Student: Which surface does this minibinder cover on its target, a PepSY domain-containing protein from Hyphomicrobiales?

The target sequence is: MMALILALPIGGGVSEVQAQSCLSNSQASAVVRSGKARSLAQVKSQALRGGGKIVGAKLCRRGNGYVYVISVKVNNMVKNVTVNAS

The 92-residue starting binder is: NEEEEDKKLLAELTRLFNAAKKILGREAAKEFVKDFEKFVEKVEKKGSKKFRSDIEFFRKQVKKLERALNRGGSKEDIEFQFLVLKLLLSDI

Modelled complex:
Amino acid sequence: MMALILALPIGGGVSEVQAQSCLSNSQASAVVRSGKARSLAQVKSQALRGGGKIVGAKLCRRGNGYVYVISVKVNNMVKNVTVNAS
Amino acid sequence: NEEEEDKKLLAELTRLFNAAKKILGREAAKEFVKDFEKFVEKVEKKGSKKFRSDIEFFRKQVKKLERALNRGGSKEDIEFQFLVLKLLLSDI
């Protein structure tokens, strides 16, 4: 008998991984205005340490803090750079 | 030459963006989207290949602004999208 374990992966919640859930624009604005996260201007130089040009950005929760996920174009390729926002 | 024309185009975009950001409301954002689409036509005819590529990425973010406006997005949704656009603009 197999009780199948559907061990719902306990990671079905966010508690077991450093989950990243990204905020809507209005949520992101509120977080930055409250001082809980740095502004995009404050993280720009860190995001560009590897060169390239920024082509997008969003604020996301990670753990008990925030990160920016910044899309950077390098040599016709777009990659995501994650920068601590807290 | 191409570099000089790109500088003129960038200055024009910067003026359009700053005017919209100064007011920072739904109507200013709608006007910016409309003006930006006319600006894109100018870029397609006069901009260098590299400048056109930079503007394509900027345009994708302007389209996100337009979608937020069409969904009745709040002032906060518009405000954040302007911050993203400012970040891109400073990198052109």

Tutor: The modelled site spans helices and strands, mixing hydrophobic, polar and positively charged side chains, although the starting binder has no reliable placement there. Every structure and binding outcome here comes from computation, and none from measurement.

Student: Taking the best design so far as the parent each time, does F80G in binder helix 4 improve, impair or maintain binding?

Tutor: It likely impairs it. Neither design docks reliably, so contacts cannot say why, but glycine removes an aromatic ring and tends to loosen helices.

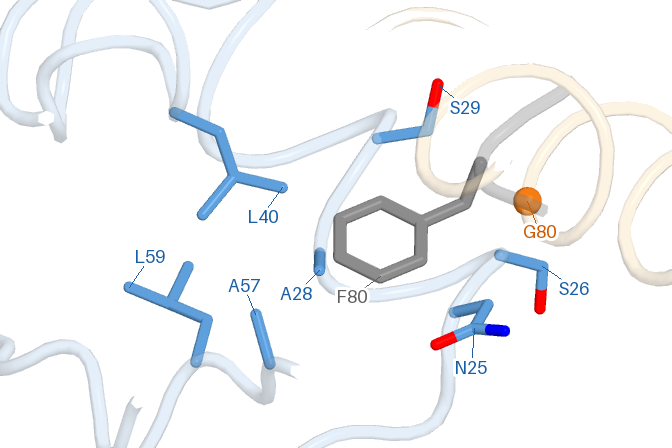
F80G, with the old side chain gray, the new residue orange, and target residues including N25, A28 and L40 blue. Only one of the repeated predictions is pictured each time, with dashes for its possible hydrogen bonds; the text goes by what most predictions agree on, which may be fewer bonds.

Student: Suppose L87M is introduced in the same helix. What happens?

Tutor: Binding is predicted to weaken. Methionine is hydrophobic like leucine but more flexible; with both placements uncertain, the cause stays open.

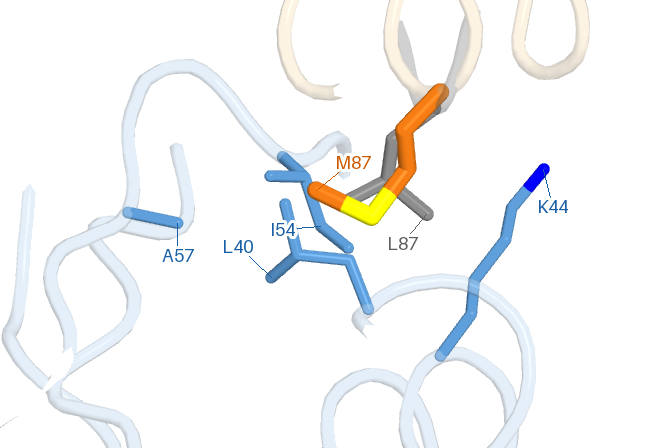
L87M beside target L40, K44, I54 and A57.

Student: Is S90D, near that helix's end, an upgrade?

Tutor: More of a predicted sidegrade, so the parent stays. The added negative charge leaves the binder without a settled position.

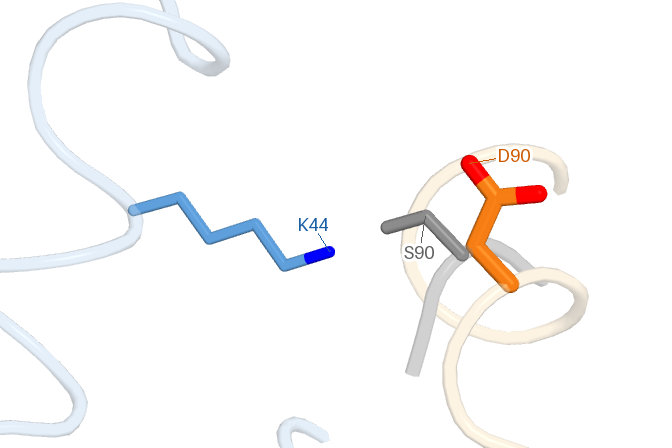
S90D beside target K44.

Student: Is L87W expected to enhance or reduce affinity?

Tutor: It is expected to reduce it. Tryptophan's bulk may be hard to accommodate, though there is no dependable complex to check.

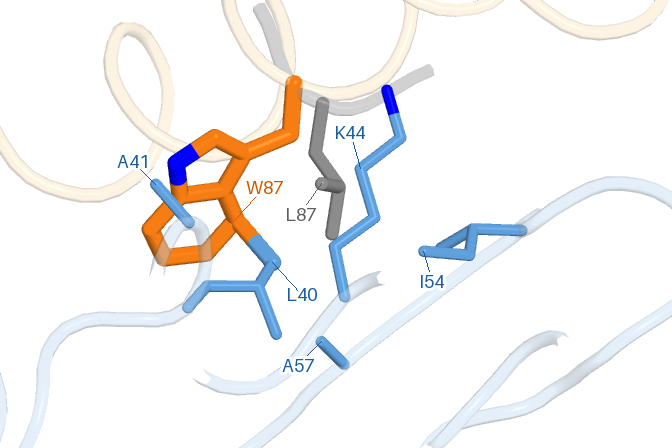
L87W with target L40, A41, K44, I54 and A57.

Student: Briefly, what is the expected effect of K50D in helix 3 with E76S and Q81V in helix 4?

Tutor: They are expected to diminish binding. One charge reverses, another disappears, and an amide gives way to a hydrophobic group. Docking stays unresolved, and no single mutation can take the blame.

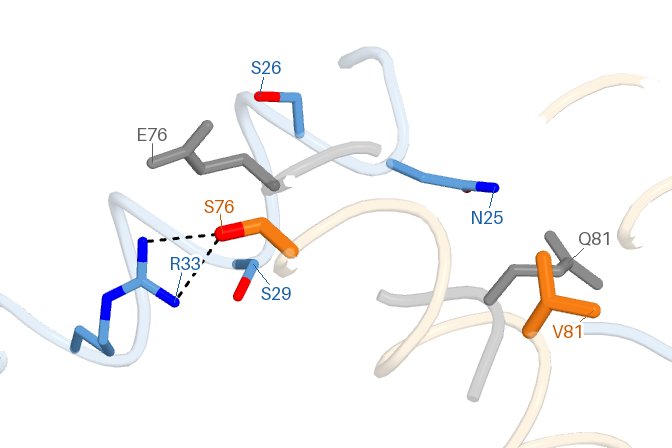
E76S and Q81V with target N25, S26, S29 and R33.

Student: What is your estimate for D54Y in helix 3?

Tutor: It likely impairs binding. An aromatic ring replaces a carboxylate, but neither design offers trustworthy contacts to explain the drop.

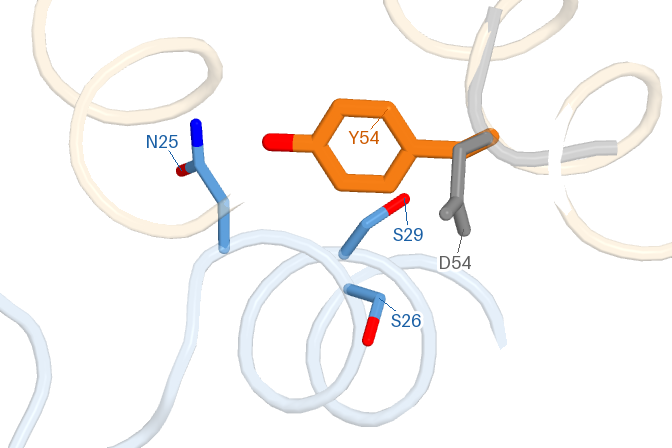
D54Y near target N25, S26 and S29, with the old binder laid onto the new pose.

Student: Suppose D91L goes in at the end of helix 4?

Tutor: Predicted binding weakens. Leucine gives up both charge and side-chain hydrogen bonding, and the binder's placement remains uncertain.

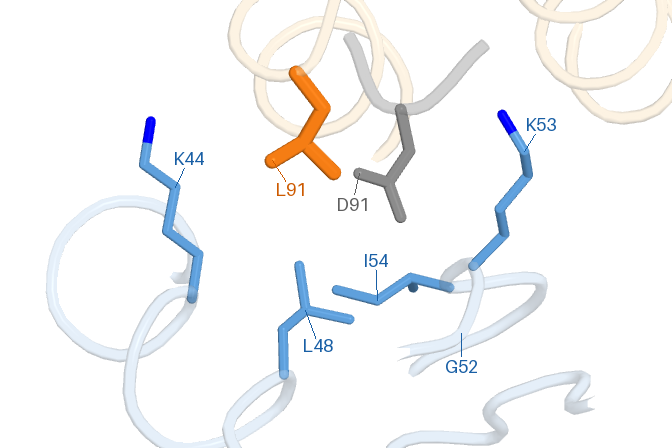
D91L with target K44, L48, K53 and I54.

Student: Is E76Q an upgrade?

Tutor: No, a sidegrade in the prediction. The neutral glutamine rests against target S29, whereas the parent has no reliable contacts, but the mutation is not kept.

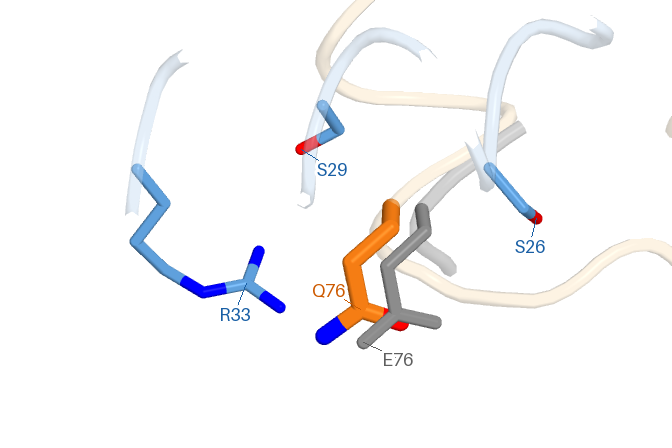
E76Q beside target S26, S29 and R33.

Student: Should L88A, in helix 4, raise or lower affinity?

Tutor: It is expected to lower it. Alanine offers less hydrophobic surface, although neither model shows reliably what that surface would meet.

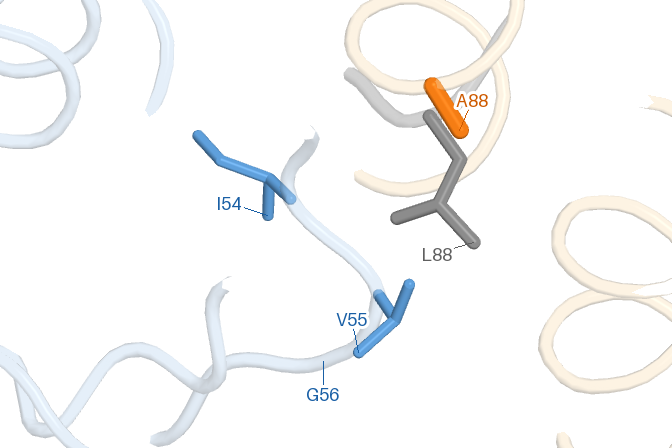
L88A beside target I54, V55 and G56.

Student: In short, what should L83E in helix 4 do?

Tutor: It is expected to enhance binding greatly, and this design becomes the parent. The previously unplaced binder now docks, with E83 just grazing target L40. So slight a contact does not explain the gain. Perhaps glutamate suits a partly exposed position, or discourages competing orientations.

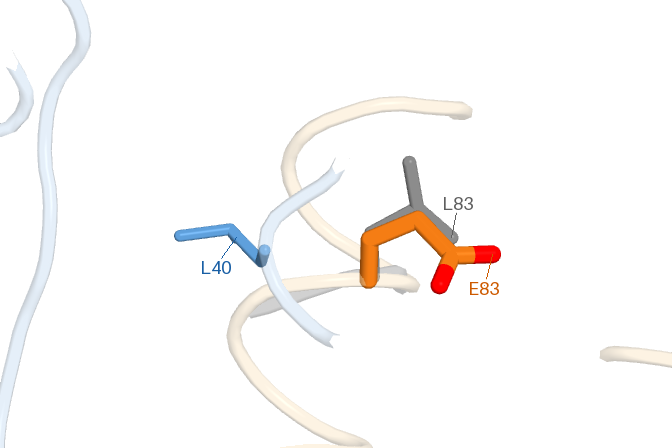
L83E beside target L40.

Student: On this parent, does F80D improve, impair or maintain binding?

Tutor: It likely impairs it severely. Binder F80 lies against target N25, A28, L40, K58 and Y68, and with aspartate the defined docking disappears. Since glycine also fares poorly, the large hydrophobic ring probably matters.

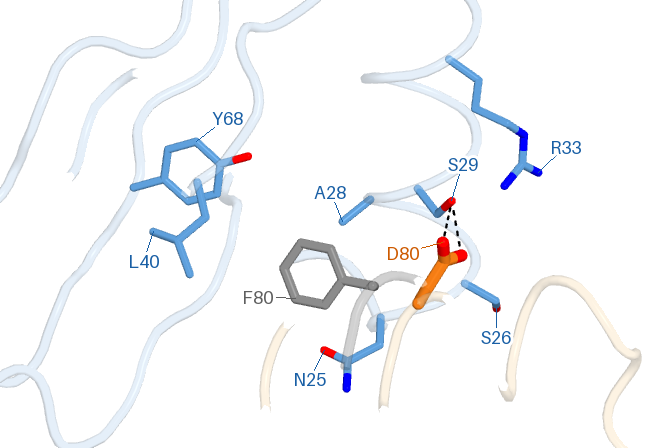
F80D with target residues including N25, A28, L40 and Y68.

Student: Suppose K50Q is combined with K75E and E76Q, both early in helix 4. What happens?

Tutor: Binding is predicted to weaken sharply. Binder K50 and K75 lose their like-charge proximity to target K53 and R33, respectively; Q50 only brushes K53, and E75 has no steady partner. Binder D77 gains a hydrogen bond to target S26. Binder Q76 still meets S26, but the salt bridge to target R33 goes. That loss may contribute, though the mutations cannot be separated.

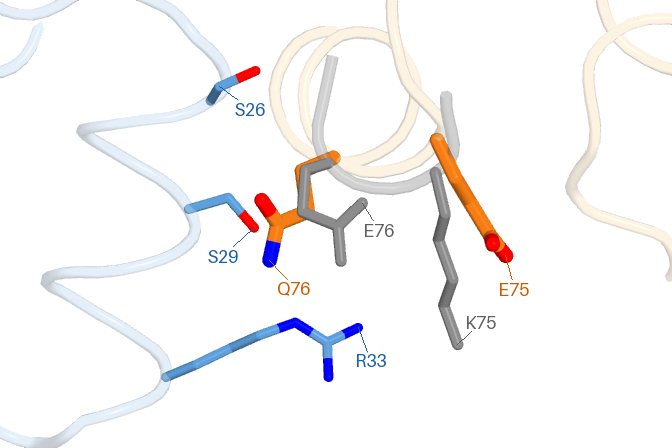
E76Q and K75E with target S26, S29 and R33.

Student: Is L88A an upgrade now that E83 is present?

Tutor: No, a large predicted downgrade. Binder L88 sits against target I54 and V55, and the alanine design no longer docks convincingly. A methyl group is probably too short to cover those strand residues.

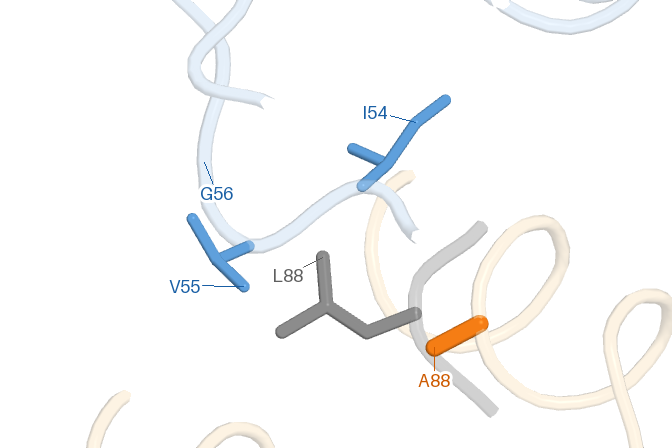
L88A with target I54, V55 and G56.

Student: Is D91Q expected to be affinity-enhancing or affinity-reducing?

Tutor: Expected to be neither, so the parent stands. Like aspartate, glutamine leans on target K53 and hydrogen-bonds to the target's I54 backbone. Salt bridges from binder D91 to target K44 and binder E76 to target R33 vanish, suggesting neither is essential.

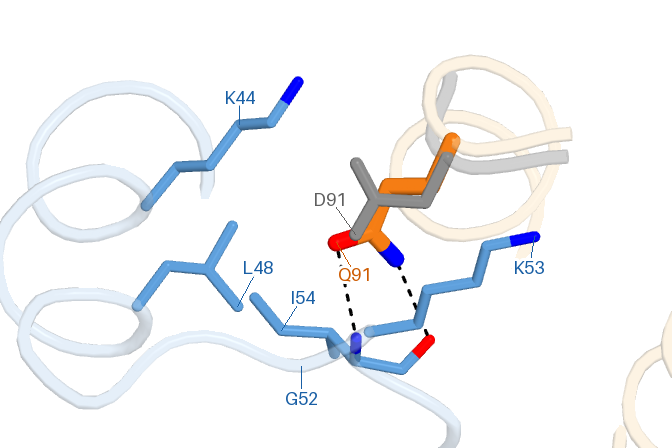
D91Q with target K44, L48, K53 and I54.

Student: What is the short answer for V84Y, midway along helix 4?

Tutor: It is expected to diminish binding greatly. Binder V84 contacts target L40, while the tyrosine design has no dependable placement. The ring plausibly crowds a closely fitted spot.

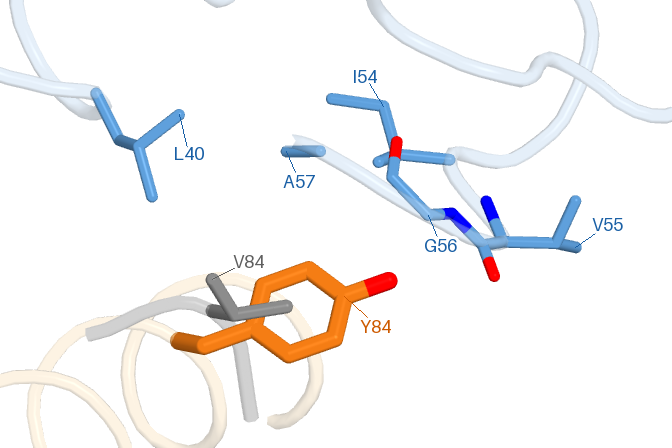
V84Y with target L40, I54, V55, G56 and A57.

Student: How do you estimate D91T affects binding?

Tutor: It likely improves it, and T91 is carried forward. The salt bridge to target K44 goes, but threonine keeps the contact with target K53 and the I54 backbone hydrogen bond, adding packing against target L48 and I54. Its hydroxyl and methyl groups seem to suit this mixed patch.

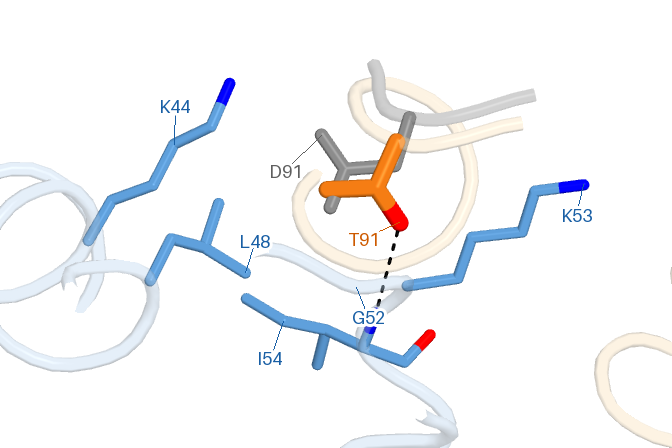
D91T with target K44, L48, K53 and I54.

Student: Suppose L87K is introduced?

Tutor: Predicted binding falls steeply. Binder L87 nestles among target L40, K44 and I54, and with lysine the docking becomes uncertain. It would probably bury a positive charge beside another. Methionine and tryptophan also trail leucine in the starting design, so shape may matter too.

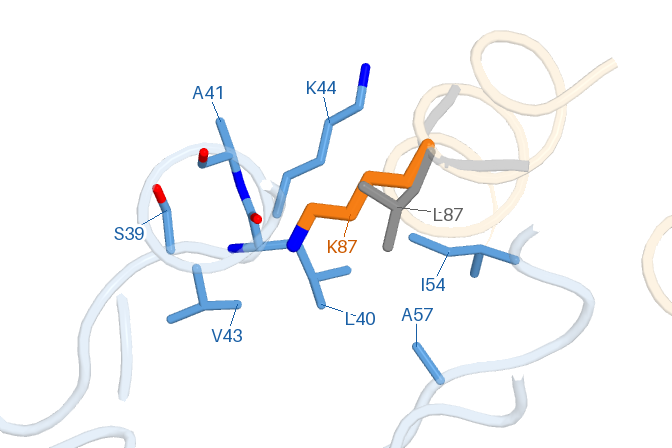
L87K near target L40, K44 and I54, with the variant laid onto the earlier design's pose.

Student: Is T91V an upgrade?

Tutor: No, a predicted downgrade. Valine keeps the contact with target K53 but loses the I54 backbone hydrogen bond and the packing against L48 and I54. It resembles threonine in shape, which points to the hydroxyl as the useful feature.

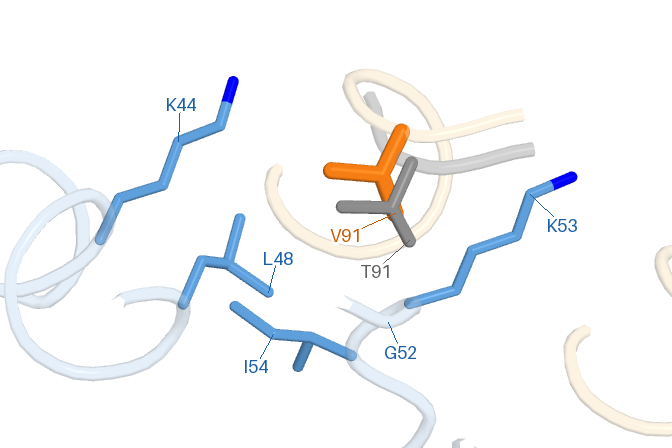
T91V with target K44, L48, K53 and I54.

Student: Are K50E and A68L in helix 3, together with L88V, expected to enhance or reduce affinity?

Tutor: They are expected to enhance it, and all three are kept. Binder E50 turns a like-charge approach to target K53 into a salt bridge. Binder L68 skims target N25, where alanine has no steady contact, and V88 retains leucine's packing against target I54 and V55. Binder D77 gains a hydrogen bond to target S26, while T91 loses touch with target L48. The charge reversal is a plausible contributor, but no design isolates it.

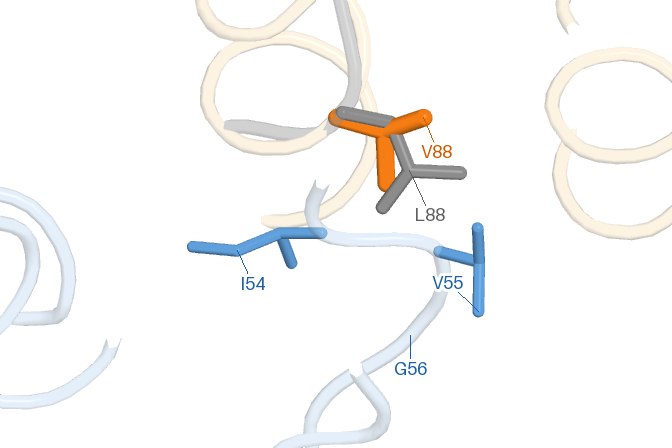
L88V beside target I54, V55 and G56.

Student: Which design is best overall?

Tutor: That one, carrying K50E, A68L, L83E, L88V and D91T. It has a confidently modelled interface and far better predicted binding than the start.

Its sequence is: NEEEEDKKLLAELTRLFNAAKKILGREAAKEFVKDFEKFVEKVEKKGSKEFRSDIEFFRKQVKKLERLLNRGGSKEDIEFQFEVLKLVLSTI

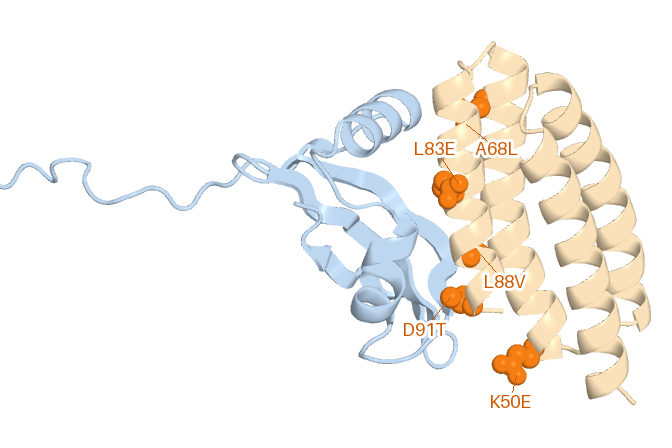
The final complex, with the target pale blue, the binder pale orange, and side chains that differ from the start as orange spheres.

Student: So what does this target want from a binder?

Tutor: The predictions favor a hydrophobic face on helix 4: aromatic F80 against target N25, A28 and L40, compact valine at 84, leucine at 87 against target L40, K44 and I54, and leucine or valine at 88 over target I54 and V55. They prefer glutamate to leucine at binder position 83, and at 91 a side chain such as threonine that both packs and hydrogen-bonds to the target's I54 backbone.

Around that face, the favored model pairs binder E50 with target K53 and binder D54 with target K53 and K73, and lays binder F57 on target V55, K73 and V78. Binder D77 and Q81 hydrogen-bond around target N25 and S26. The predictions disfavor stripping the ring from binder position 80, putting tyrosine at 84, adding positive charge or bulk at 87, shrinking 88 to alanine, and making 91 purely hydrophobic.